# Reading substitutions in a minibinder against an NlpE-like protein

The starting design is an 86-residue helical minibinder that rests its third and fourth helices against the target, an NlpE-like protein from Leeuwenhoekiella.

Starting design: QHFSYDIEEVAEKIVENNDLELMNEVLQELLKEAKEAKSYEELLKVRERMQYFAKQLAERGFPELEAPRQLLKVHNKIQKILEEKQ

Target: MRLLLIFSIILIASGCKSDKVLELDKIEGFPTKMIGCSCYYAVSEEEFAAQKFIYLDKYGEAPGMINVAGDLIAVDPENKDLKNYQIQIEVEKEVQLDQELFHKEGILTVTAPDGAVFTTPIYGECGC

A model of the two together, with the target as the first chain:
């Protein structure tokens, strides 16, 4: 039983070791296409302070935004069609900083339609 | 328009002196202009100036976490005003 579990873990890890790595560029500054209350995520506190973001959305709703090879692409974080970019945010910490301002930390996973994956810790703030 | 200060000069002063208070004064003035805008076109010009201000702070390497936090709040408030007019 333990050998089968070890083999299963190894097989899962081998399957997750795709040679397809997704790379995302930073989103610099505050895009005009992000209307109203929204969330801005960076890979670290330092990058957030520098206005270098990795992912933006409307509290988990469209439009979401990522930068793929210099192209700012609109995504729908709720759309599960595998022909589209898939967005998963695992929120590990959420703190209210102000009446309409929230701080979030966690893990972002972005999966491209071809199965390439980008995963990063995130430092984010959402508000109005 | 009731302000004619040079965004680049103000941003330089904010960054050189680590002057969050001056940054917040500029942001409150931009928000006031957005709230008082008489047309959608005037509001778009205010947003453009806010975006340029944020860009100037980032290009100069203003490292304070409070800066993007306040920029986010004001940017989103201006975008909310835009949404309400359309």
């Amino acid at each position: 039983m333990r050998l089968l579990l070890i083999f299963s873990i190894i097989l899962i890890a081998s399957g997750c070791k795709s040679d397809k790595v997704l790379e995302l560029d930073k989103i610099e500054g505050f895009p005009t296409k992000m209307i109203g209350c929204s969330c801005y995520y960076a890979v670290s506190e330092e990058e957030f302070a520098a206005q270098k973001f990795i992912y933006l959305d409307k509290y988990g709703e469209a439009p979401g935004m990522i930068n793929v090879a210099g192209d700012l692409i609109a995504v729908d974080p709720e759309n599960k069609d595998l022909k589209n970019y898939q967005i998963q945010i695992e929120v590990e910490k959420e703190v209210q900083l102000d009446q309409e301002l929230f701080h979030k930390e966690g893990i972002l996973t972005v999966t491209a339609p071809d199965g390439a994956v980008f995963t990063t810790p995130i430092y984010g703030e959402c508000g109005c | 328009q009731h302000f004619s200060y040079d965004i680049e000069e103000v941003a330089e002063k904010i960054v050189e002196n680590n002057d969050l208070e001056l940054m917040n004064e500029v942001l409150q003035e931009l928000l006031k202009e957005a709230k008082e805008a008489k047309s959608y076109e005037e509001l778009l010009k205010v947003r453009e100036r806010m975006q340029y201000f944020a860009k100037q702070l980032a290009e100069r390497g203003f490292p304070e976490l409070e800066a993007p936090r306040q920029l986010l709040k004001v940017h989103n408030k201006i975008q909310k005003i835009l949404e309400e007019k359309q």

Both helices meet F30, in a target loop. Helix 4 also spans the target's surface from F48, past the acidic E125 and D98, to the loop around I35. All structures and outcomes here are computed predictions, not laboratory measurements.

## Step 1: A54S/Q79L

Binder A54, in helix 3, touches target F30 and Q51, while Q79, in helix 4, hydrogen-bonds to the target backbone at T32 and M34. What happens when the first turns polar and the second nonpolar?

Result: The modelled interface deteriorates sharply, with no reliable placement of the binder. Leucine cannot make glutamine's side-chain hydrogen bonds, though either substitution could be responsible. The starting design remains the baseline.

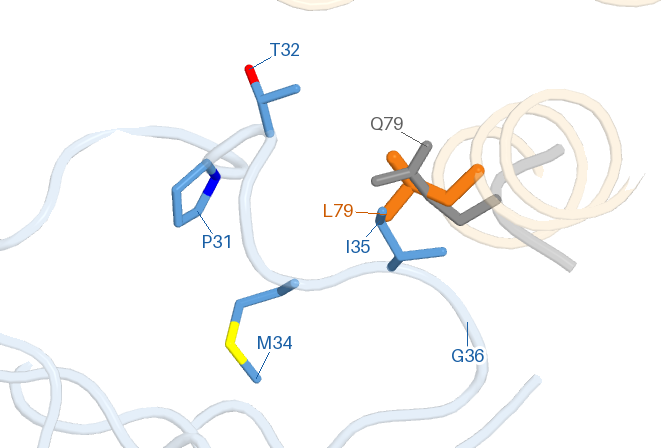
Q79L beside target T32, M34 and I35, with the old side chain gray, the new one orange and target residues blue. Only one of the repeated predictions is pictured each time, with dashes for its possible hydrogen bonds; the text follows the consensus of the predictions, so the two can differ.

## Step 2: R69N/E83F

On helix 4, R69 forms a salt bridge with target E125, and E83 touches target I35. Can neutral residues replace both?

Result: By the model, binding is far less likely, and no clear pose emerges. Losing the salt bridge is a plausible cause, but its effect cannot be separated from that of E83F.

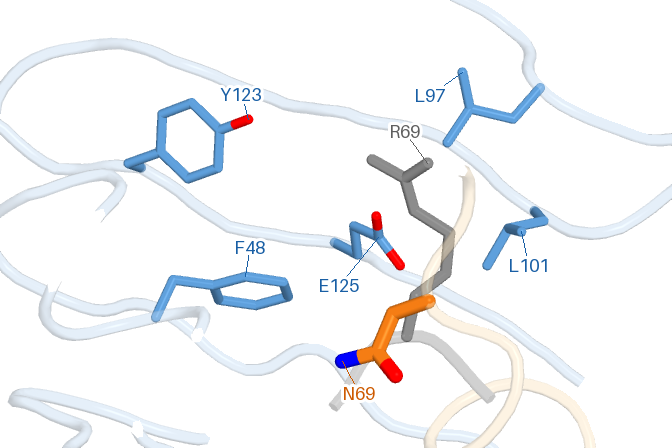
R69N near target L97, L101 and E125.

## Step 3: L57F/L65I/L72V

Binder L57 has no steady partner, L65 lies against target E45, F48, A49 and Y123, and L72 meets target F30, Y40, E125 and G127. Are other hydrophobic shapes equivalent?

Result: The modelled interface deteriorates greatly, leaving the docking uncertain. Isoleucine and valine branch near the backbone, which may suit helix 4 and its packing less well.

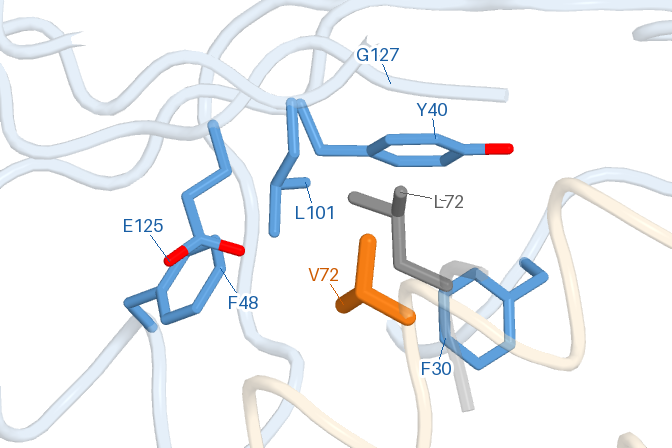
L72V among target F30, Y40, E125 and G127.

## Step 4: Q79N

Binder Q79 hydrogen-bonds to the backbone of target T32 and M34 and leans on I35. What does shortening it by one carbon do?

Result: The modelled interface improves, and Q79N enters the baseline. N79 keeps the M34 bond and the I35 contact but gives up T32. The shorter amide may fit this loop with less strain.

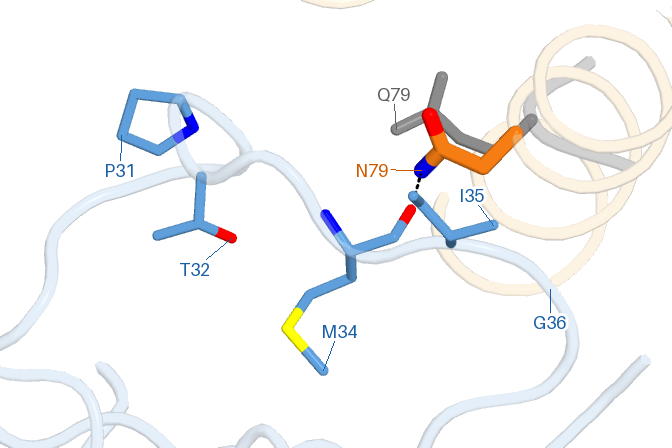
Q79N along target T32, M34, I35 and G36.

## Step 5: L65R

Binder L65 touches acidic E45 on the target, along with F48, A49 and Y123. How does arginine fare here?

Result: The design is much less likely to bind, by the model. R65 forms a salt bridge with E45 but loses leucine's packing, and binder R69 and K73 each lose a contact. An ion pair apparently cannot replace the nonpolar fit.

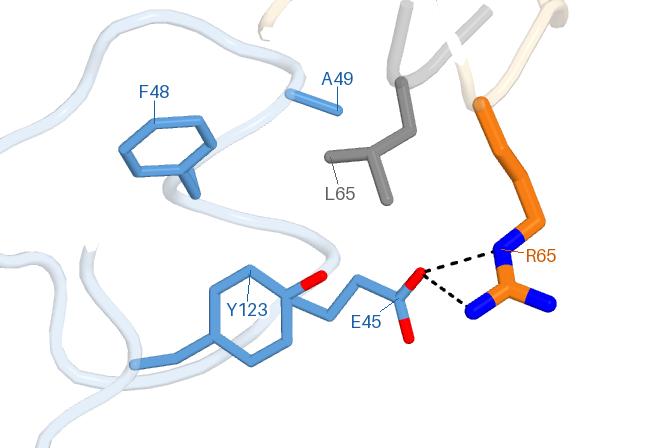
L65R facing target E45, F48, A49 and Y123.

## Step 6: L57M

In helix 3, L57 only grazes target Q51. Does a flexible methionine make a difference?

Result: The modelled interface deteriorates. M57 has no consistent partner, although binder L72 gains target F48 and N79 gains target G36. These contacts do not explain the decline.

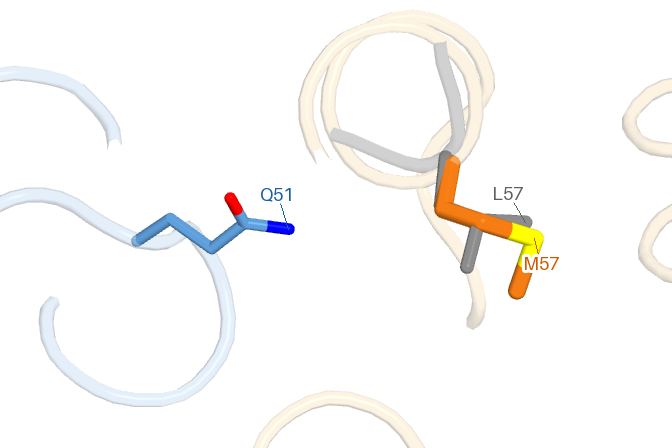
L57M near target Q51.

## Step 7: K77I

Binder K77, in helix 4, rests against the target's last residue, C128. What follows from putting isoleucine there?

Result: Predicted binding becomes far less likely. I77 makes no lasting contact, binder R69 loses its hydrogen bond to target Y123, and K73 leaves target L101. Lysine's reach may help seat the helix.

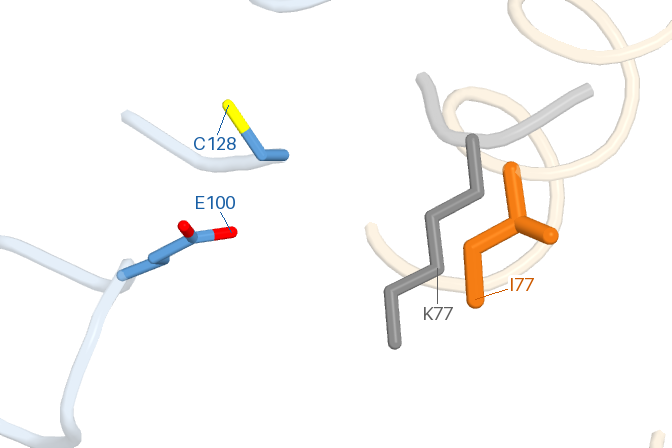
K77I beside target E100 and C128.

## Step 8: K73T

Binder K73, also in helix 4, pairs with target D98 and lies against L101. Will a small, neutral threonine serve?

Result: The modelled interface deteriorates markedly. T73 loses the salt bridge and only brushes L101, while binder L65 leaves target F48 and A49. Both charge and length probably matter.

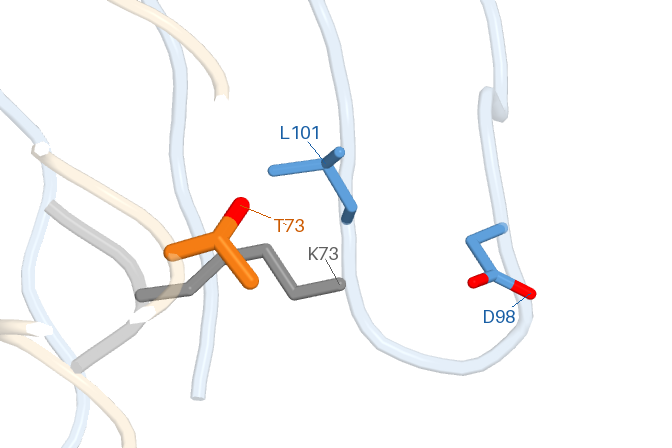
K73T opposite target D98 and L101.

## Step 9: K73E/N79I/E83N

Binder K73 pairs with target D98, N79 bonds to the backbone of target M34, and E83 touches target I35. What if they become acidic, nonpolar and neutral, respectively?

Result: The model finds binding much less likely and settles on no pose. Repulsion from D98 and loss of the amide's hydrogen bond are both possible causes.

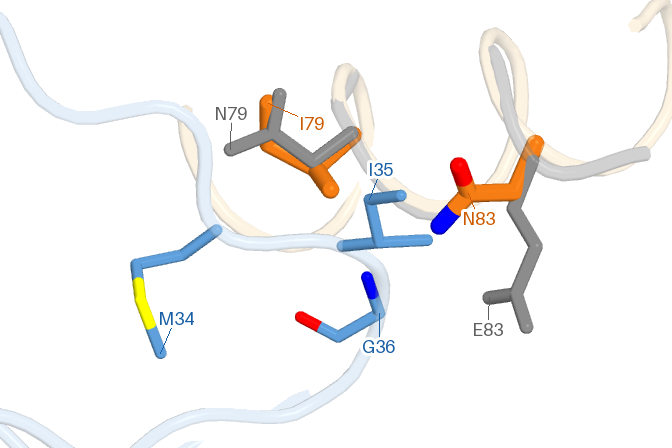
N79I and E83N, laid onto the baseline's pose, near target M34, I35 and G36.

## Step 10: Q51N/R69K/E83D

Binder Q51 bonds to the backbone of target F30, R69 engages target E125 and Y123, and E83 meets target I35. Can shorter side chains of similar chemistry stand in?

Result: The modelled interface deteriorates severely, with no dependable arrangement. Reach may matter even when charge is preserved, though no single substitution can be blamed.

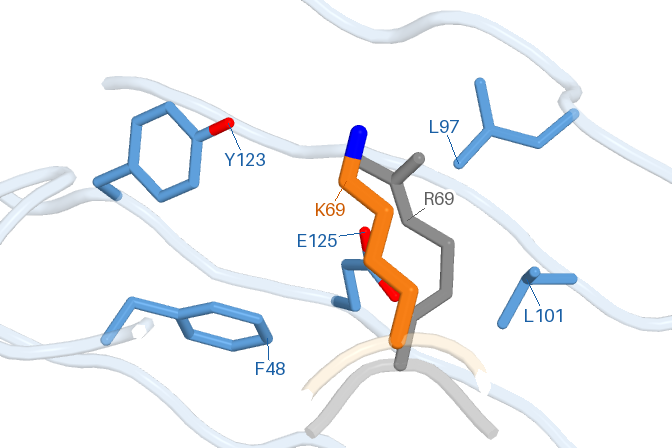
R69K near target L101, Y123 and E125.

## Step 11: R69N/E83R

Besides its polar bonds, binder R69 lies along target L97 and L101, while E83 sits by target I35. What happens when arginine leaves one site and appears at the other?

Result: Binding is far less likely by the model, and the pose is unresolved. Every variant replacing R69 has fared badly, which suggests it matters, but each also changed E83.

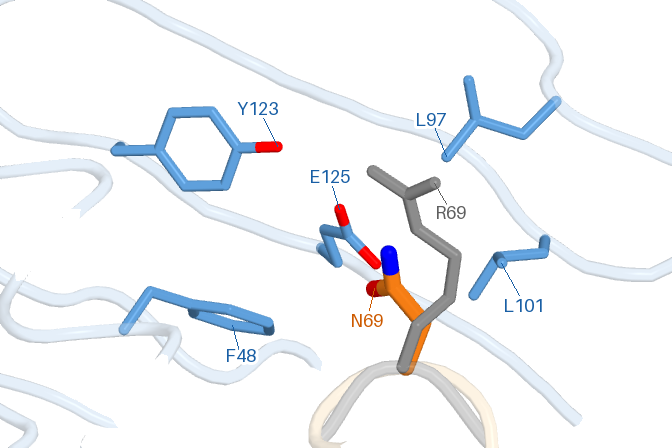
R69N, laid onto the baseline's pose, with target L97, L101, Y123 and E125.

## Step 12: A58T/L65F

Binder A58 touches target Q51, and L65 occupies the patch around target F48 and Y123. Is there room for more bulk?

Result: The modelled interface deteriorates steeply, and the binder cannot be placed reliably. Phenylalanine may crowd the patch, or threonine may disturb helix 3.

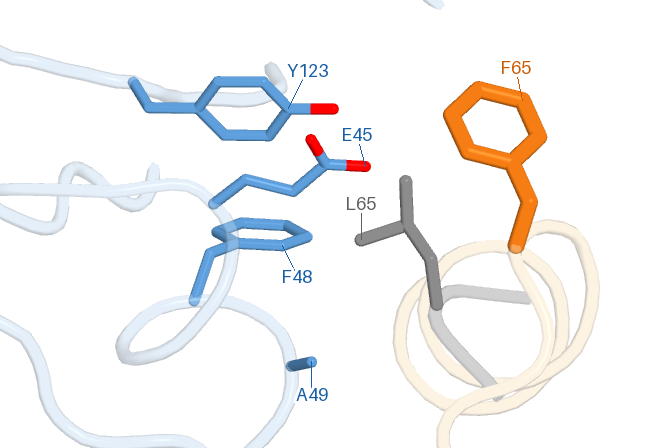
L65F against target E45, F48, A49 and Y123.

## Step 13: Q51E

From helix 3, binder Q51 hydrogen-bonds to the backbone of target F30. How does an acid of the same size compare?

Result: The design is far less likely to bind, by the model. E51 touches target T32 but loses the F30 bond. A negative charge may be poorly accommodated beside this loop's backbone carbonyls.

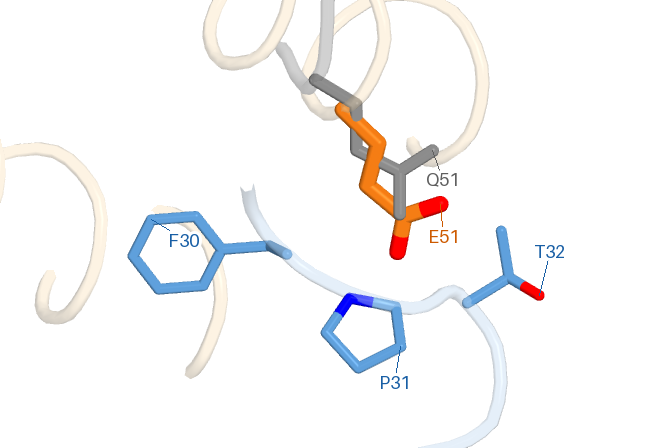
Q51E beside target F30, P31 and T32.

## Step 14: A54R/L57M/K73Y

Binder A54 sits against target F30, L57 skims target Q51, and K73 pairs with target D98. What do arginine, methionine and tyrosine bring?

Result: The modelled interface deteriorates heavily, with no trustworthy pose. L57M was already unfavorable alone, and crowding at position 54 or losing the D98 salt bridge could add to the cost.

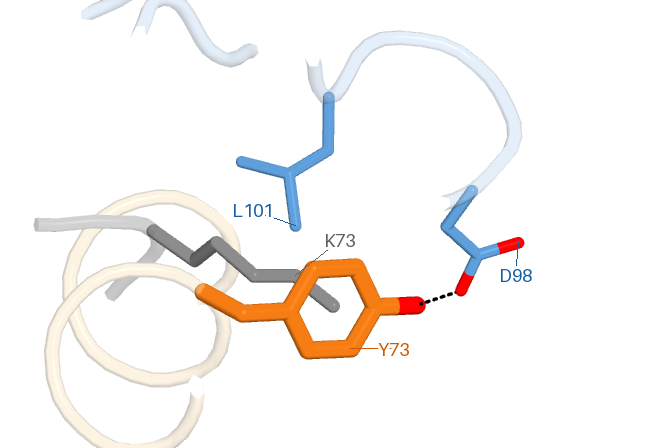
K73Y near target D98 and L101.

## Step 15: P68L/N76F

In helix 4, P68 touches target F48 and A49, and N76 hydrogen-bonds to the target backbone at S38 and G127. What comes of larger, hydrophobic replacements?

Result: The modelled interface improves, and both substitutions join the baseline. L68 adds target F30, Q51 and F53 to proline's contacts, while F76 lies against target S38, Y40, L101 and C126 through C128. Broader packing probably outweighs the lost hydrogen bonds, and removing proline may steady the helix. The individual contributions are unknown.

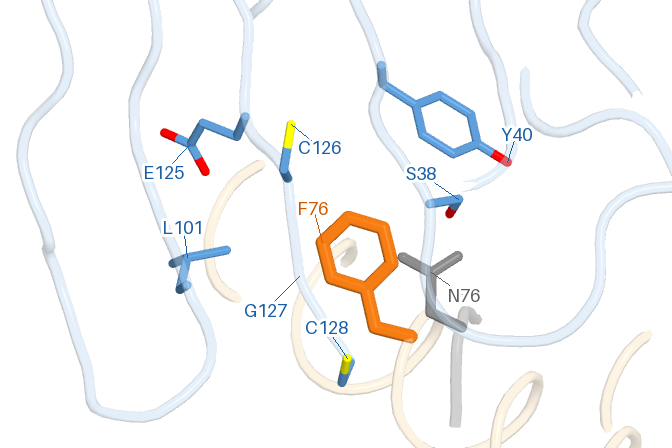
N76F among target S38, Y40, L101 and C126 through C128.

## Step 16: E33H/Q51L/A58K

Binder E33, in helix 2, has no regular target contact, Q51 bonds to and touches target F30, and A58 meets the target's own Q51. How does this combination fare?

Result: By the model, binding is more likely, so all three carry forward. H33 finds no partner, and L51 keeps the F30 packing without the hydrogen bond. Binder K58 forms a salt bridge with target E28 and bonds to the target backbone at A50 and Q51. Those links may explain the gain, though A58K is not tested alone.

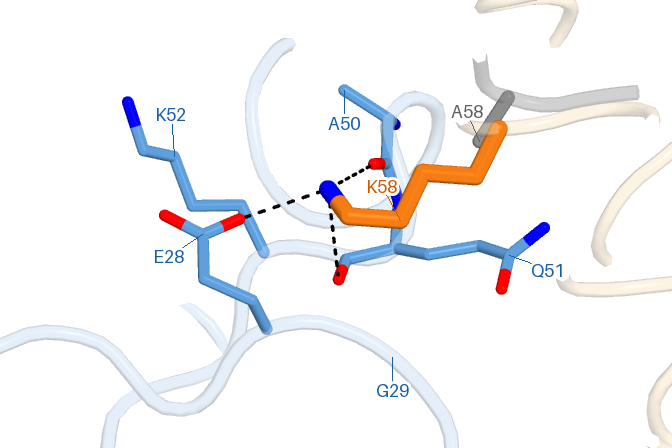
A58K near target E28, A50 and Q51.

## Step 17: L72A/F76L

Binder L72 contacts target F30, Y40 and F48, while F76 spans the target from Y40 to L101 and C128. What does trimming both do?

Result: The modelled interface deteriorates sharply, despite some new contacts elsewhere. A72 loses Y40, and L76 loses L101, C126 and C128. The smaller side chains probably leave this surface underfilled.

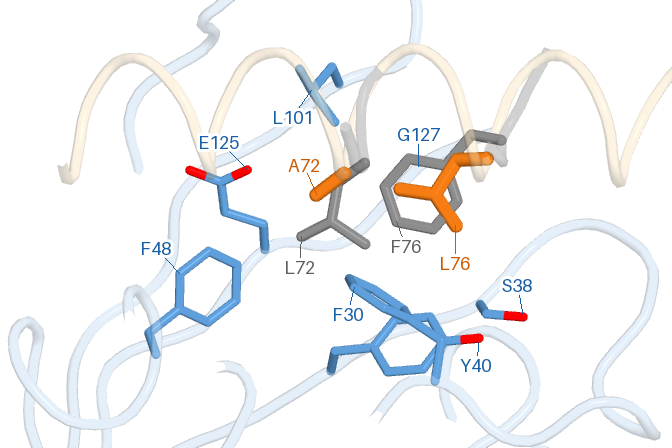
F76L and L72A with target F30, Y40, F48 and L101.

## Step 18: M50E

Binder M50, in helix 3, makes only glancing contact with target F30. What happens with glutamate there?

Result: The modelled interface improves, and M50E joins the baseline. E50 still only grazes F30. Binder H75, N79 and L82 gain contacts with target Y40, G36 and I35, respectively, while F76 loses target S38. The benefit seems indirect, since E50's own contacts do not explain it.

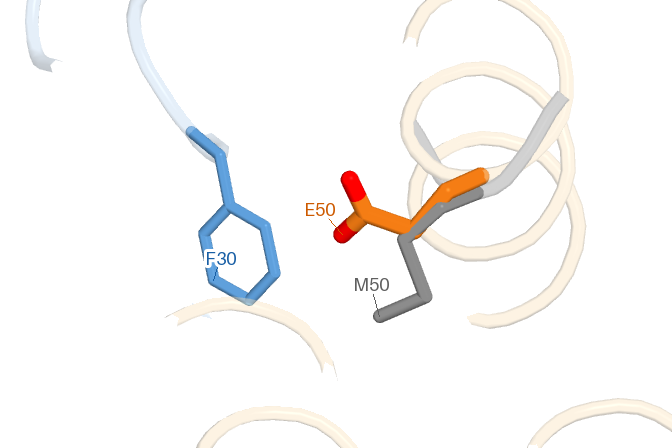
M50E beside target F30.

## Step 19: E50D

Binder E50 lies just within reach of target F30. Does a shorter acid change anything?

Result: The modelled interface is essentially unchanged, and the baseline keeps E50. D50 has no steady contact and binder H75 loses target Y40, which suggests that neither contact is decisive.

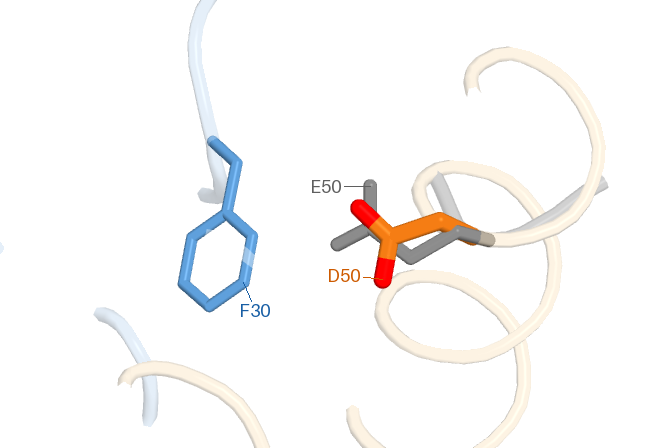
E50D beside target F30.

## The resulting design: M50E with Q79N, P68L/N76F and E33H/Q51L/A58K

The best design is the one from step 18, which the model rates far more likely to bind than the start, with a confidently predicted interface.

Final sequence: QHFSYDIEEVAEKIVENNDLELMNEVLQELLKHAKEAKSYEELLKVRERELYFAKQLKERGFPELEALRQLLKVHFKINKILEEKQ

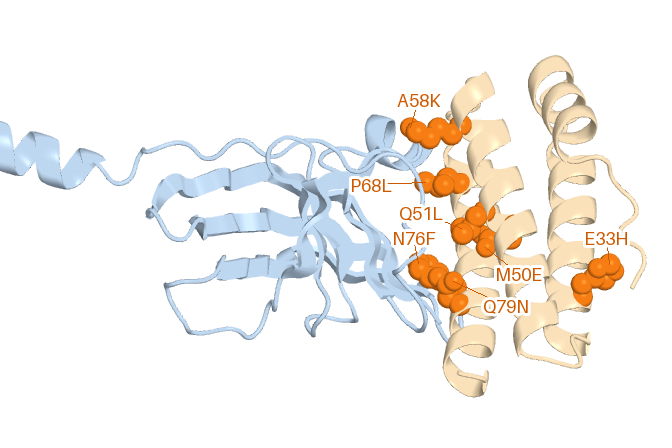
The final complex, with the target pale blue, the binder pale orange and side chains that differ from the start as orange spheres.

## What this target wants from a binder

The predictions favor a well-filled hydrophobic center. Binder L51, A54, L68, L71, L72 and H75 surround target F30, L65 covers target F48, and aromatic F76 reaches from target Y40 to C128.

Around that center, they favor long, positive side chains facing the target's acids: binder K58 with E28, R69 with E125, K73 with D98 and the untested K80 with E100. Lysine is also preferred to isoleucine at binder position 77. A short amide at 79 suits the backbone of target M34, and either acid serves at binder position 50.

By the model, the things to avoid are arginine at binder position 65, glutamate at 51 (where neutral glutamine and leucine are both accommodated), methionine at 57, a short neutral residue at 73, and shrinking 72 and 76 together. Replacing R69 also looks risky, although that evidence comes only from combined substitutions.